# Designing a minibinder for a heavy metal-binding domain-containing protein

The target is a heavy metal-binding domain-containing protein from Betaproteobacteria.

Target sequence: MLLITTPALPEGLVVKKAWSLVSVTQAIQISRKTVAQSLGGLFTGTNDRDEFKEALRDLAAKAPAQANAITGIQSSSTSQQFANGTFLYLTLIGTPVFYEERKE

Starting binder: SLLIQIFIFNAEEIGRNGTPEERRVFVRLAKEQAAKLPKEERRLMRRAVKQLGKTADSPEEKELFEELIEILQ

Structure prediction before any mutation:
Amino acid sequence: MLLITTPALPEGLVVKKAWSLVSVTQAIQISRKTVAQSLGGLFTGTNDRDEFKEALRDLAAKAPAQANAITGIQSSSTSQQFANGTFLYLTLIGTPVFYEERKE
Amino acid sequence: SLLIQIFIFNAEEIGRNGTPEERRVFVRLAKEQAAKLPKEERRLMRRAVKQLGKTADSPEEKELFEELIEILQ
């Protein structure tokens, strides 16, 4: 499954079918780190917990079985403080598609 | 950034479990993305691919990562 941030595919690929948006929201507990440090780790891949990879895997799992890519992937995040800790909520959305290579 | 995280995810997943077609398509995507990236982001992505390469098991995986590093120079 190919994951793409842009709505367009690389040159030479044709979208044959597209489905409704899929989404996931991952709650991430933050213990002794600041929100900025936690976000930095998620976006640079230096986080000790790879919750971003888990969220991307879960997003891919929501795609229809026929889909071979998810395009237009966007993220949003927010934090909320509770009595038992601060939580970061990461939301990913994207459009599942079936693409084929253009034949000559 | 989201672009970097998704690139690393694709590289790892397609490198280890991808078909030859998926690897070709990902390389094409990486070329188009690299042409639009700031130098600093390319450097970060290149560093991440080098880390993935330390655990590469197959010639196909190693070949993919070597090509990605070249694209990200």

Every structure and outcome here is a computed prediction, and no binding has been measured.

## Q5E, I6V and E66R

What happens when helix 1 takes Q5E and I6V, and helix 4 takes E66R? The design scores above the start and becomes the working design.

Binder Glu5 stays against target Phe52 but loses glutamine's hydrogen bond to the Phe43 backbone. The smaller Val6 keeps target Leu3, Thr5 and Leu56, leaving Ile73 to binder Leu2. Position 66 makes no lasting contact. No single substitution can take the credit.

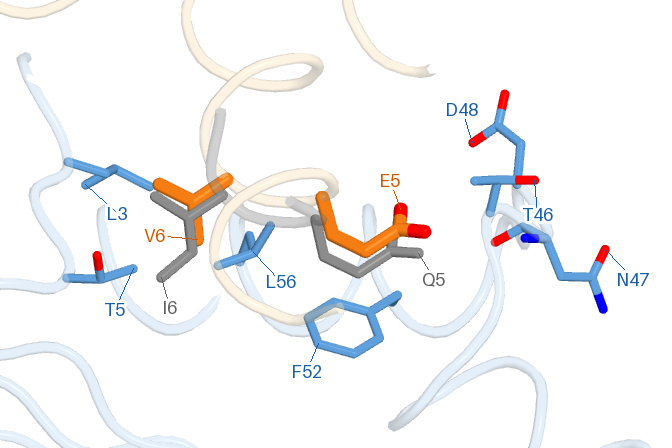
I6V and Q5E near target Leu3, Thr5, Phe52 and Leu56, with old side chains gray, new ones orange and target residues blue. Each close-up shows one of several predicted models, with close polar atoms joined by dashes; a bond that most other predictions lack is treated as absent in the text.

## V6M, F9Y and E22T

How does the binder take V6M, F9Y and E22T together? They are predicted to impair binding greatly and are dropped.

Binder Met6 additionally reaches target Ile4 and Ile73, while binder Leu2 loses Ile73. Tyr9 keeps phenylalanine's partners. Binder positions 22 and 32 lose their hydrogen bonds to the target backbone at Met1 and Glu11. Crowding on helix 1 or the lost bonds could be responsible.

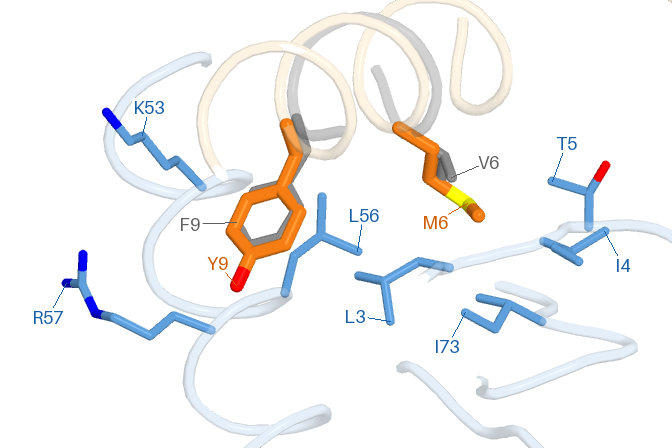
V6M and F9Y beside target Leu3, Ile4, Lys53, Leu56 and Ile73.

## F26L, E41D and L44I

Do F26L, E41D and L44I matter? The set is predicted to be neutral, and the working design stands.

Binder Leu26 only grazes target Leu2, where the phenylalanine ring rested, and binder Leu29 loses that partner too. Positions 41 and 44 lie outside the interface. Somewhat thinner packing here seems tolerable.

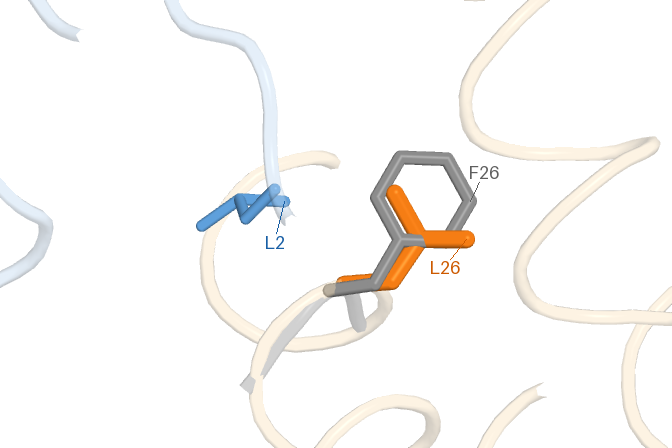
F26L next to target Leu2.

## S1W, E22I and E32R

What about S1W at the binder's tip, with E22I and E32R on helix 2? This design scores far below the working design and is set aside.

Where serine only brushed target Phe43, Trp1 lies against Leu39, Leu42, Phe52 and Leu90, though binder Leu2 loses Phe52. Ile22 touches target Met1, but its side chain cannot hydrogen bond. Arg32 leaves target Pro10 and Glu11 to bond with the Leu9 backbone. New hydrophobic contact evidently does not guarantee a net gain.

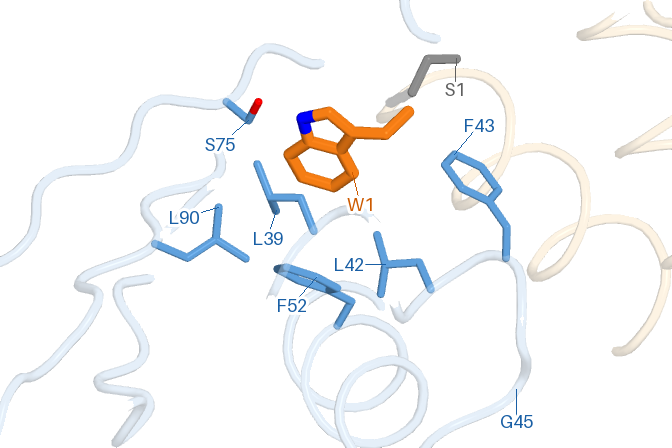
S1W among target Leu39, Leu42, Phe43, Phe52 and Leu90.

## V25A

What does V25A do by trimming a side chain on helix 2? It is computed to be favorable and joins the working design.

Binder Ala25 still touches target Leu13 and Tyr99. Nearby, binder Arg28 gives up its salt bridge with target Glu101 and settles against Leu13. Alanine may let the helix sit closer, and it also favors helix formation more than the β-branched valine does.

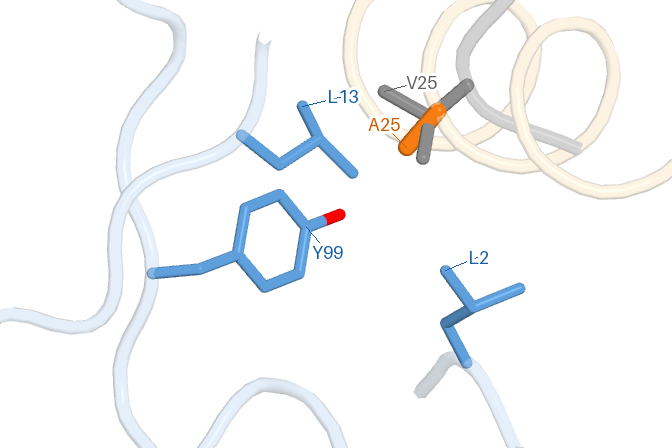
V25A facing target Leu2, Leu13 and Tyr99.

## E21L

Does removing a negative charge with E21L change the prediction? The design scores about level with the working design, so Glu21 stays.

Binder Glu21 sits near the similarly charged target Glu101. Leucine removes that pairing and contacts Tyr99 and Glu101, but binder Leu29 loses target Leu2. The effects may cancel, or the repulsion may be mild to begin with.

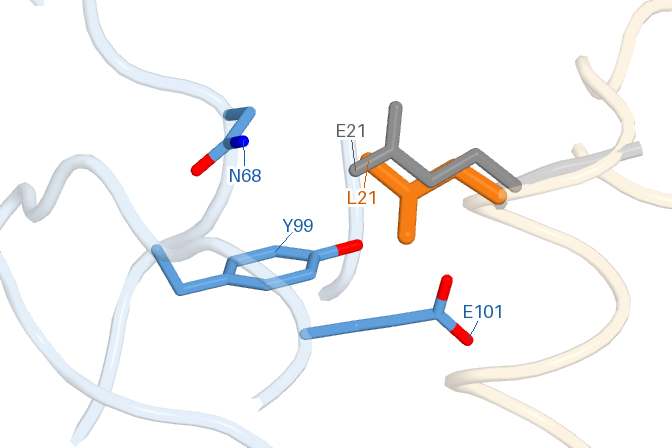
E21L near target Asn68, Tyr99 and Glu101.

## A25L

And if A25L puts a larger side chain at position 25? By the model, the design is far less likely to bind, and alanine is retained.

Leucine meets the same target residues, Leu13 and Tyr99, but its neighbors suffer. Binder Arg28 comes away from target Pro10 and Leu13, and binder Leu29 from target Ile4. With alanine ahead of valine and leucine well behind alanine, bulk here probably props the helix away from the target.

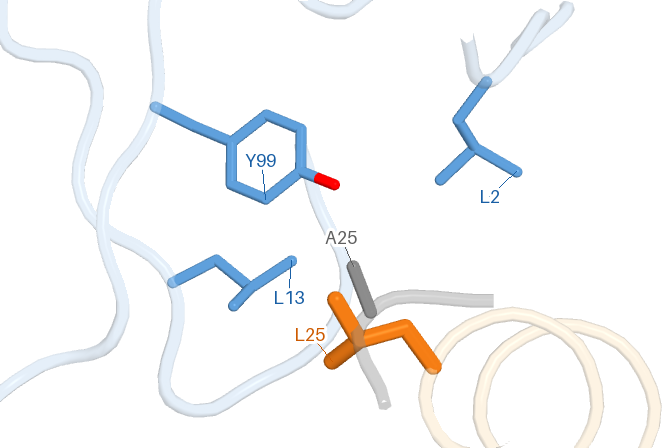
A25L facing target Leu2, Leu13 and Tyr99.

## L2T

How does L2T, a small polar residue early in helix 1, fare? It is predicted to be neutral and is not adopted.

Binder Leu2 touches target Thr5, Phe52, Ile73, Gln74 and Ser75. Threonine exchanges all this for a hydrogen bond to Ser75. Either the bond compensates, or the leucine contributes less than its many neighbors suggest.

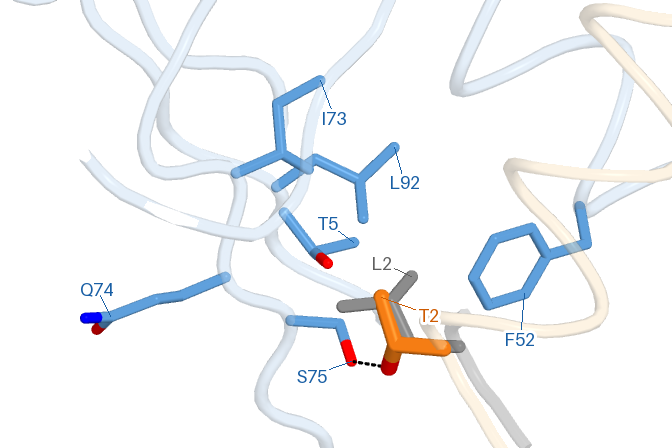
L2T among target Thr5, Phe52, Ile73, Gln74 and Ser75.

## L3I, E5Q and G53A

What follows from L3I, E5Q and G53A? Predicted binding hardly moves, and the working design is unchanged.

Binder Ile3 rests more fully on target Thr5 than leucine did. Gln5 keeps target Phe52 but loses the salt bridge that Glu5 makes with Arg49 in the working design. Binder position 53 stays off the interface. A small gain may offset a small loss.

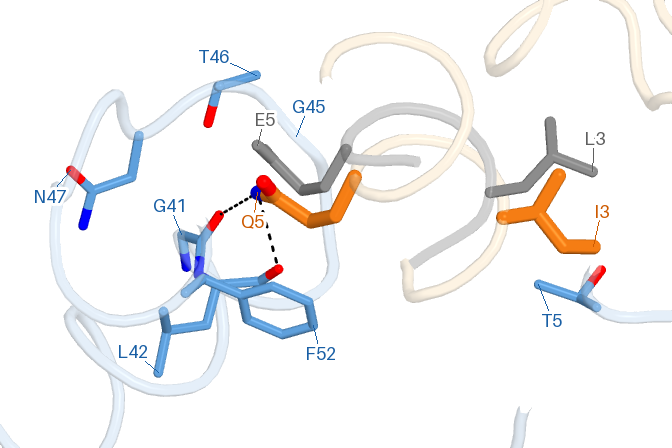
E5Q and L3I near target Thr5, Leu42 and Phe52.

## L29R

What does a positive charge do when L29R brings it to helix 2? It is predicted to be strongly deleterious, so leucine stays.

Binder Leu29 lies against target Leu2, Ile4 and Pro10, and arginine keeps only Pro10. The binder shifts, losing Asn10's packing against target Leu3, Glu22's bond to target Met1 and Arg24's salt bridge with target Glu101. This nonpolar patch probably cannot accommodate a charge.

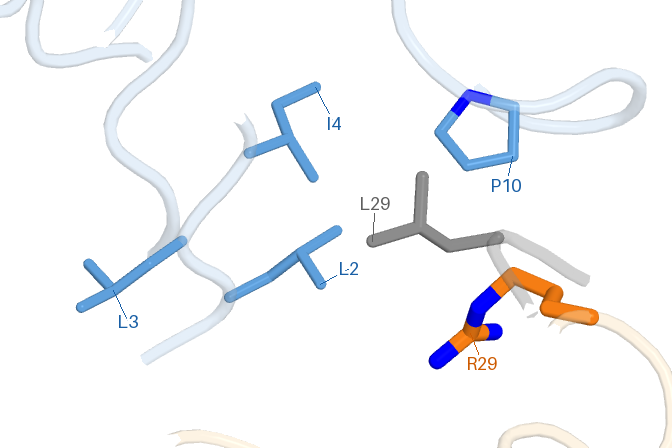
L29R beside target Leu2, Leu3, Ile4 and Pro10.

## E5Q, R24N and F26Y

Where does E5Q lead when joined by R24N and F26Y? The combination is computed to be unfavorable and is left behind.

Binder Gln5 trades the salt bridge with target Arg49 for a hydrogen bond to the Leu42 backbone. Asn24 loses target Glu101, which binder Arg28 picks up. Tyr26 still touches target Leu2, while binder Ala25 loses target Leu13. Since E5Q also appears in a neutral design, suspicion leans toward the other two, though neither is isolated.

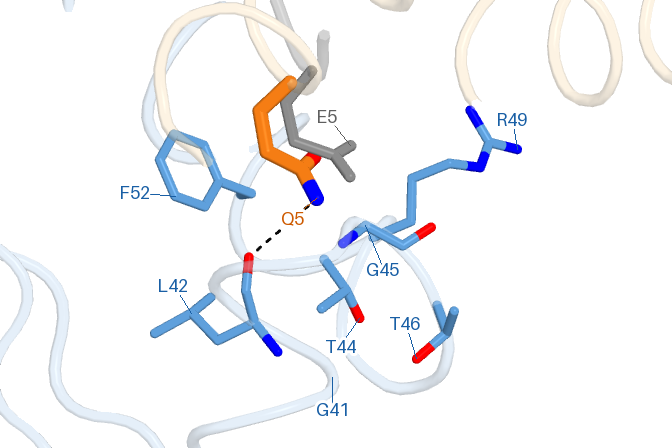
E5Q near target Leu42, Arg49 and Phe52.

## E13Q, L29M and E32R

How do E13Q, L29M and E32R work out? The design scores far below the working design and is discarded.

The model cannot place this binder reliably, so there are no new contacts to interpret. Binder Glu13 had no lasting partner, whereas Leu29 and Glu32 both held the target around Pro10. Changing those two is the likelier cause.

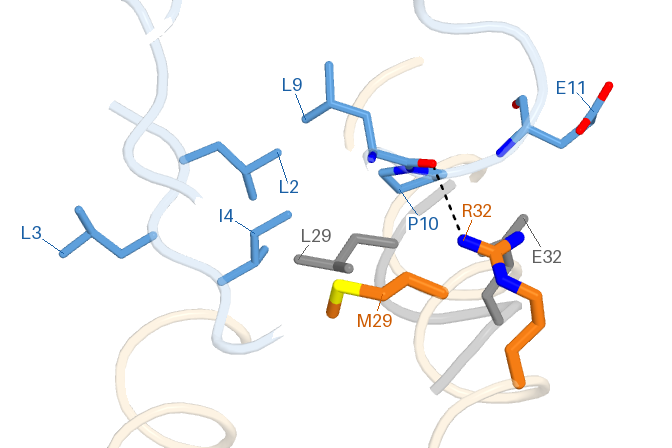
L29M and E32R with target Leu2, Ile4, Pro10 and Glu11.

## R28I

What if R28I replaces a charged side chain with a hydrophobic one? The computed effect is neutral, and arginine remains.

Binder Ile28 keeps target Pro10 and Leu13 but loses Gly12 and the hydrogen bond to the Glu11 backbone. Binder Glu32 also loses its bond there, while binder Arg24 adds packing against target Glu101. Arginine's nonpolar stem may be its most useful part at position 28.

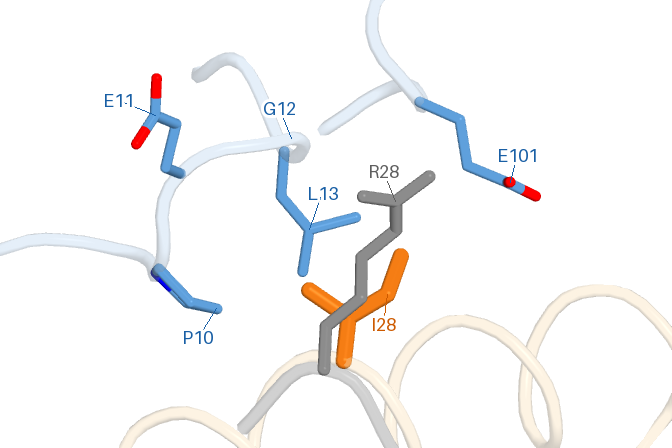
R28I beside target Pro10, Glu11, Gly12 and Leu13.

## I8S

Does I8S on helix 1 make a difference? By the model, the design is about as likely to bind as before, and it is not carried forward.

Binder Ile8 only skims target Arg49, and serine has no regular partner, so little seems at stake. Elsewhere, binder Glu21 comes to rest against target Glu101.

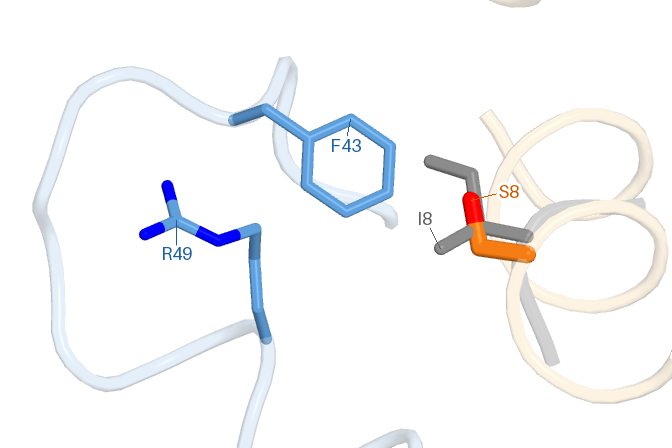
I8S near target Phe43 and Arg49.

## E12R, E22S and R28K

What comes of changing three charged residues with E12R, E22S and R28K? The set is predicted to be neutral, and the working design holds.

Binder Arg12 turns a salt bridge with target Lys53 into a pairing of like charges. Ser22 loses the bond to target Met1 and just reaches Tyr99. Lys28, like isoleucine, keeps target Pro10 and Leu13 without bonding to Glu11. These polar links appear dispensable, so losing the Met1 bond is unlikely to explain the earlier large drops by itself.

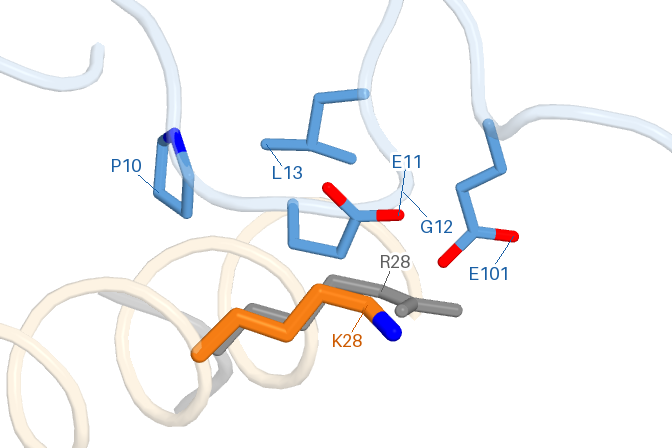
R28K beside target Pro10, Glu11, Gly12 and Leu13.

## F9Y, A25L and L29G

How does A25L behave alongside F9Y and L29G? Together they are predicted to impair binding severely, and none is kept.

Binder Tyr9 and Leu25 keep the partners of the residues they replace, but Gly29 loses target Leu2 and Ile4 and scarcely meets Pro10. Binder Arg28 moves from target Leu13 to Glu101, and binder Glu32 gains packing against target Glu11. A25L is strongly unfavorable alone, and glycine may add a cavity and a looser helix. Tyrosine's share is unknown.

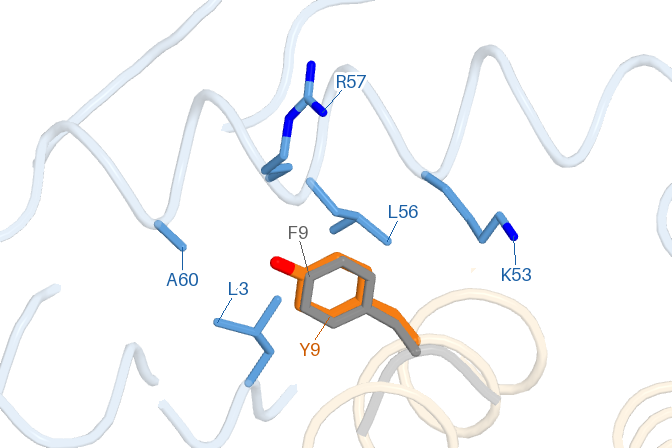
F9Y among target Leu3, Lys53, Leu56 and Arg57.

## What the target wants from a binder

The best design carries Q5E, I6V, V25A and E66R. It scores far above the start, and its interface is predicted with confidence.

Final binder: SLLIEVFIFNAEEIGRNGTPEERRAFVRLAKEQAAKLPKEERRLMRRAVKQLGKTADSPEEKELFRELIEILQ

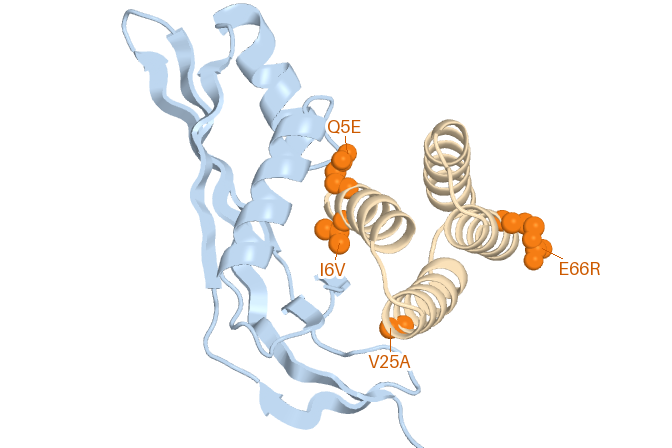
The final complex, with the target pale blue, the binder pale orange and side chains that differ from the start as orange spheres.

The predictions favor a hydrophobic face spread over two binder helices. On helix 1, Val6 and Phe9 cover target Leu3 and Leu56, and binder Asn10 bonds to the Leu3 backbone, though none of these is tested alone. Helix 2 gives the clearest evidence: a small residue at position 25 against target Leu13 and Tyr99, and leucine at 29 against target Leu2, Ile4 and Pro10. Position 28 accepts arginine, lysine or isoleucine, all offering nonpolar surface to target Pro10 and Leu13.

Binder positions 2, 8 and 21 tolerate the substitutions tried, and the salt bridges to target Arg49 and Lys53 seem negotiable. Keeping binder Arg24 and Glu32 is prudent, since the designs replacing them score lower, always with other substitutions present. The same caution applies to V6M and F9Y. Above all, the predictions favor avoiding bulk at position 25 and keeping a positive charge out of position 29.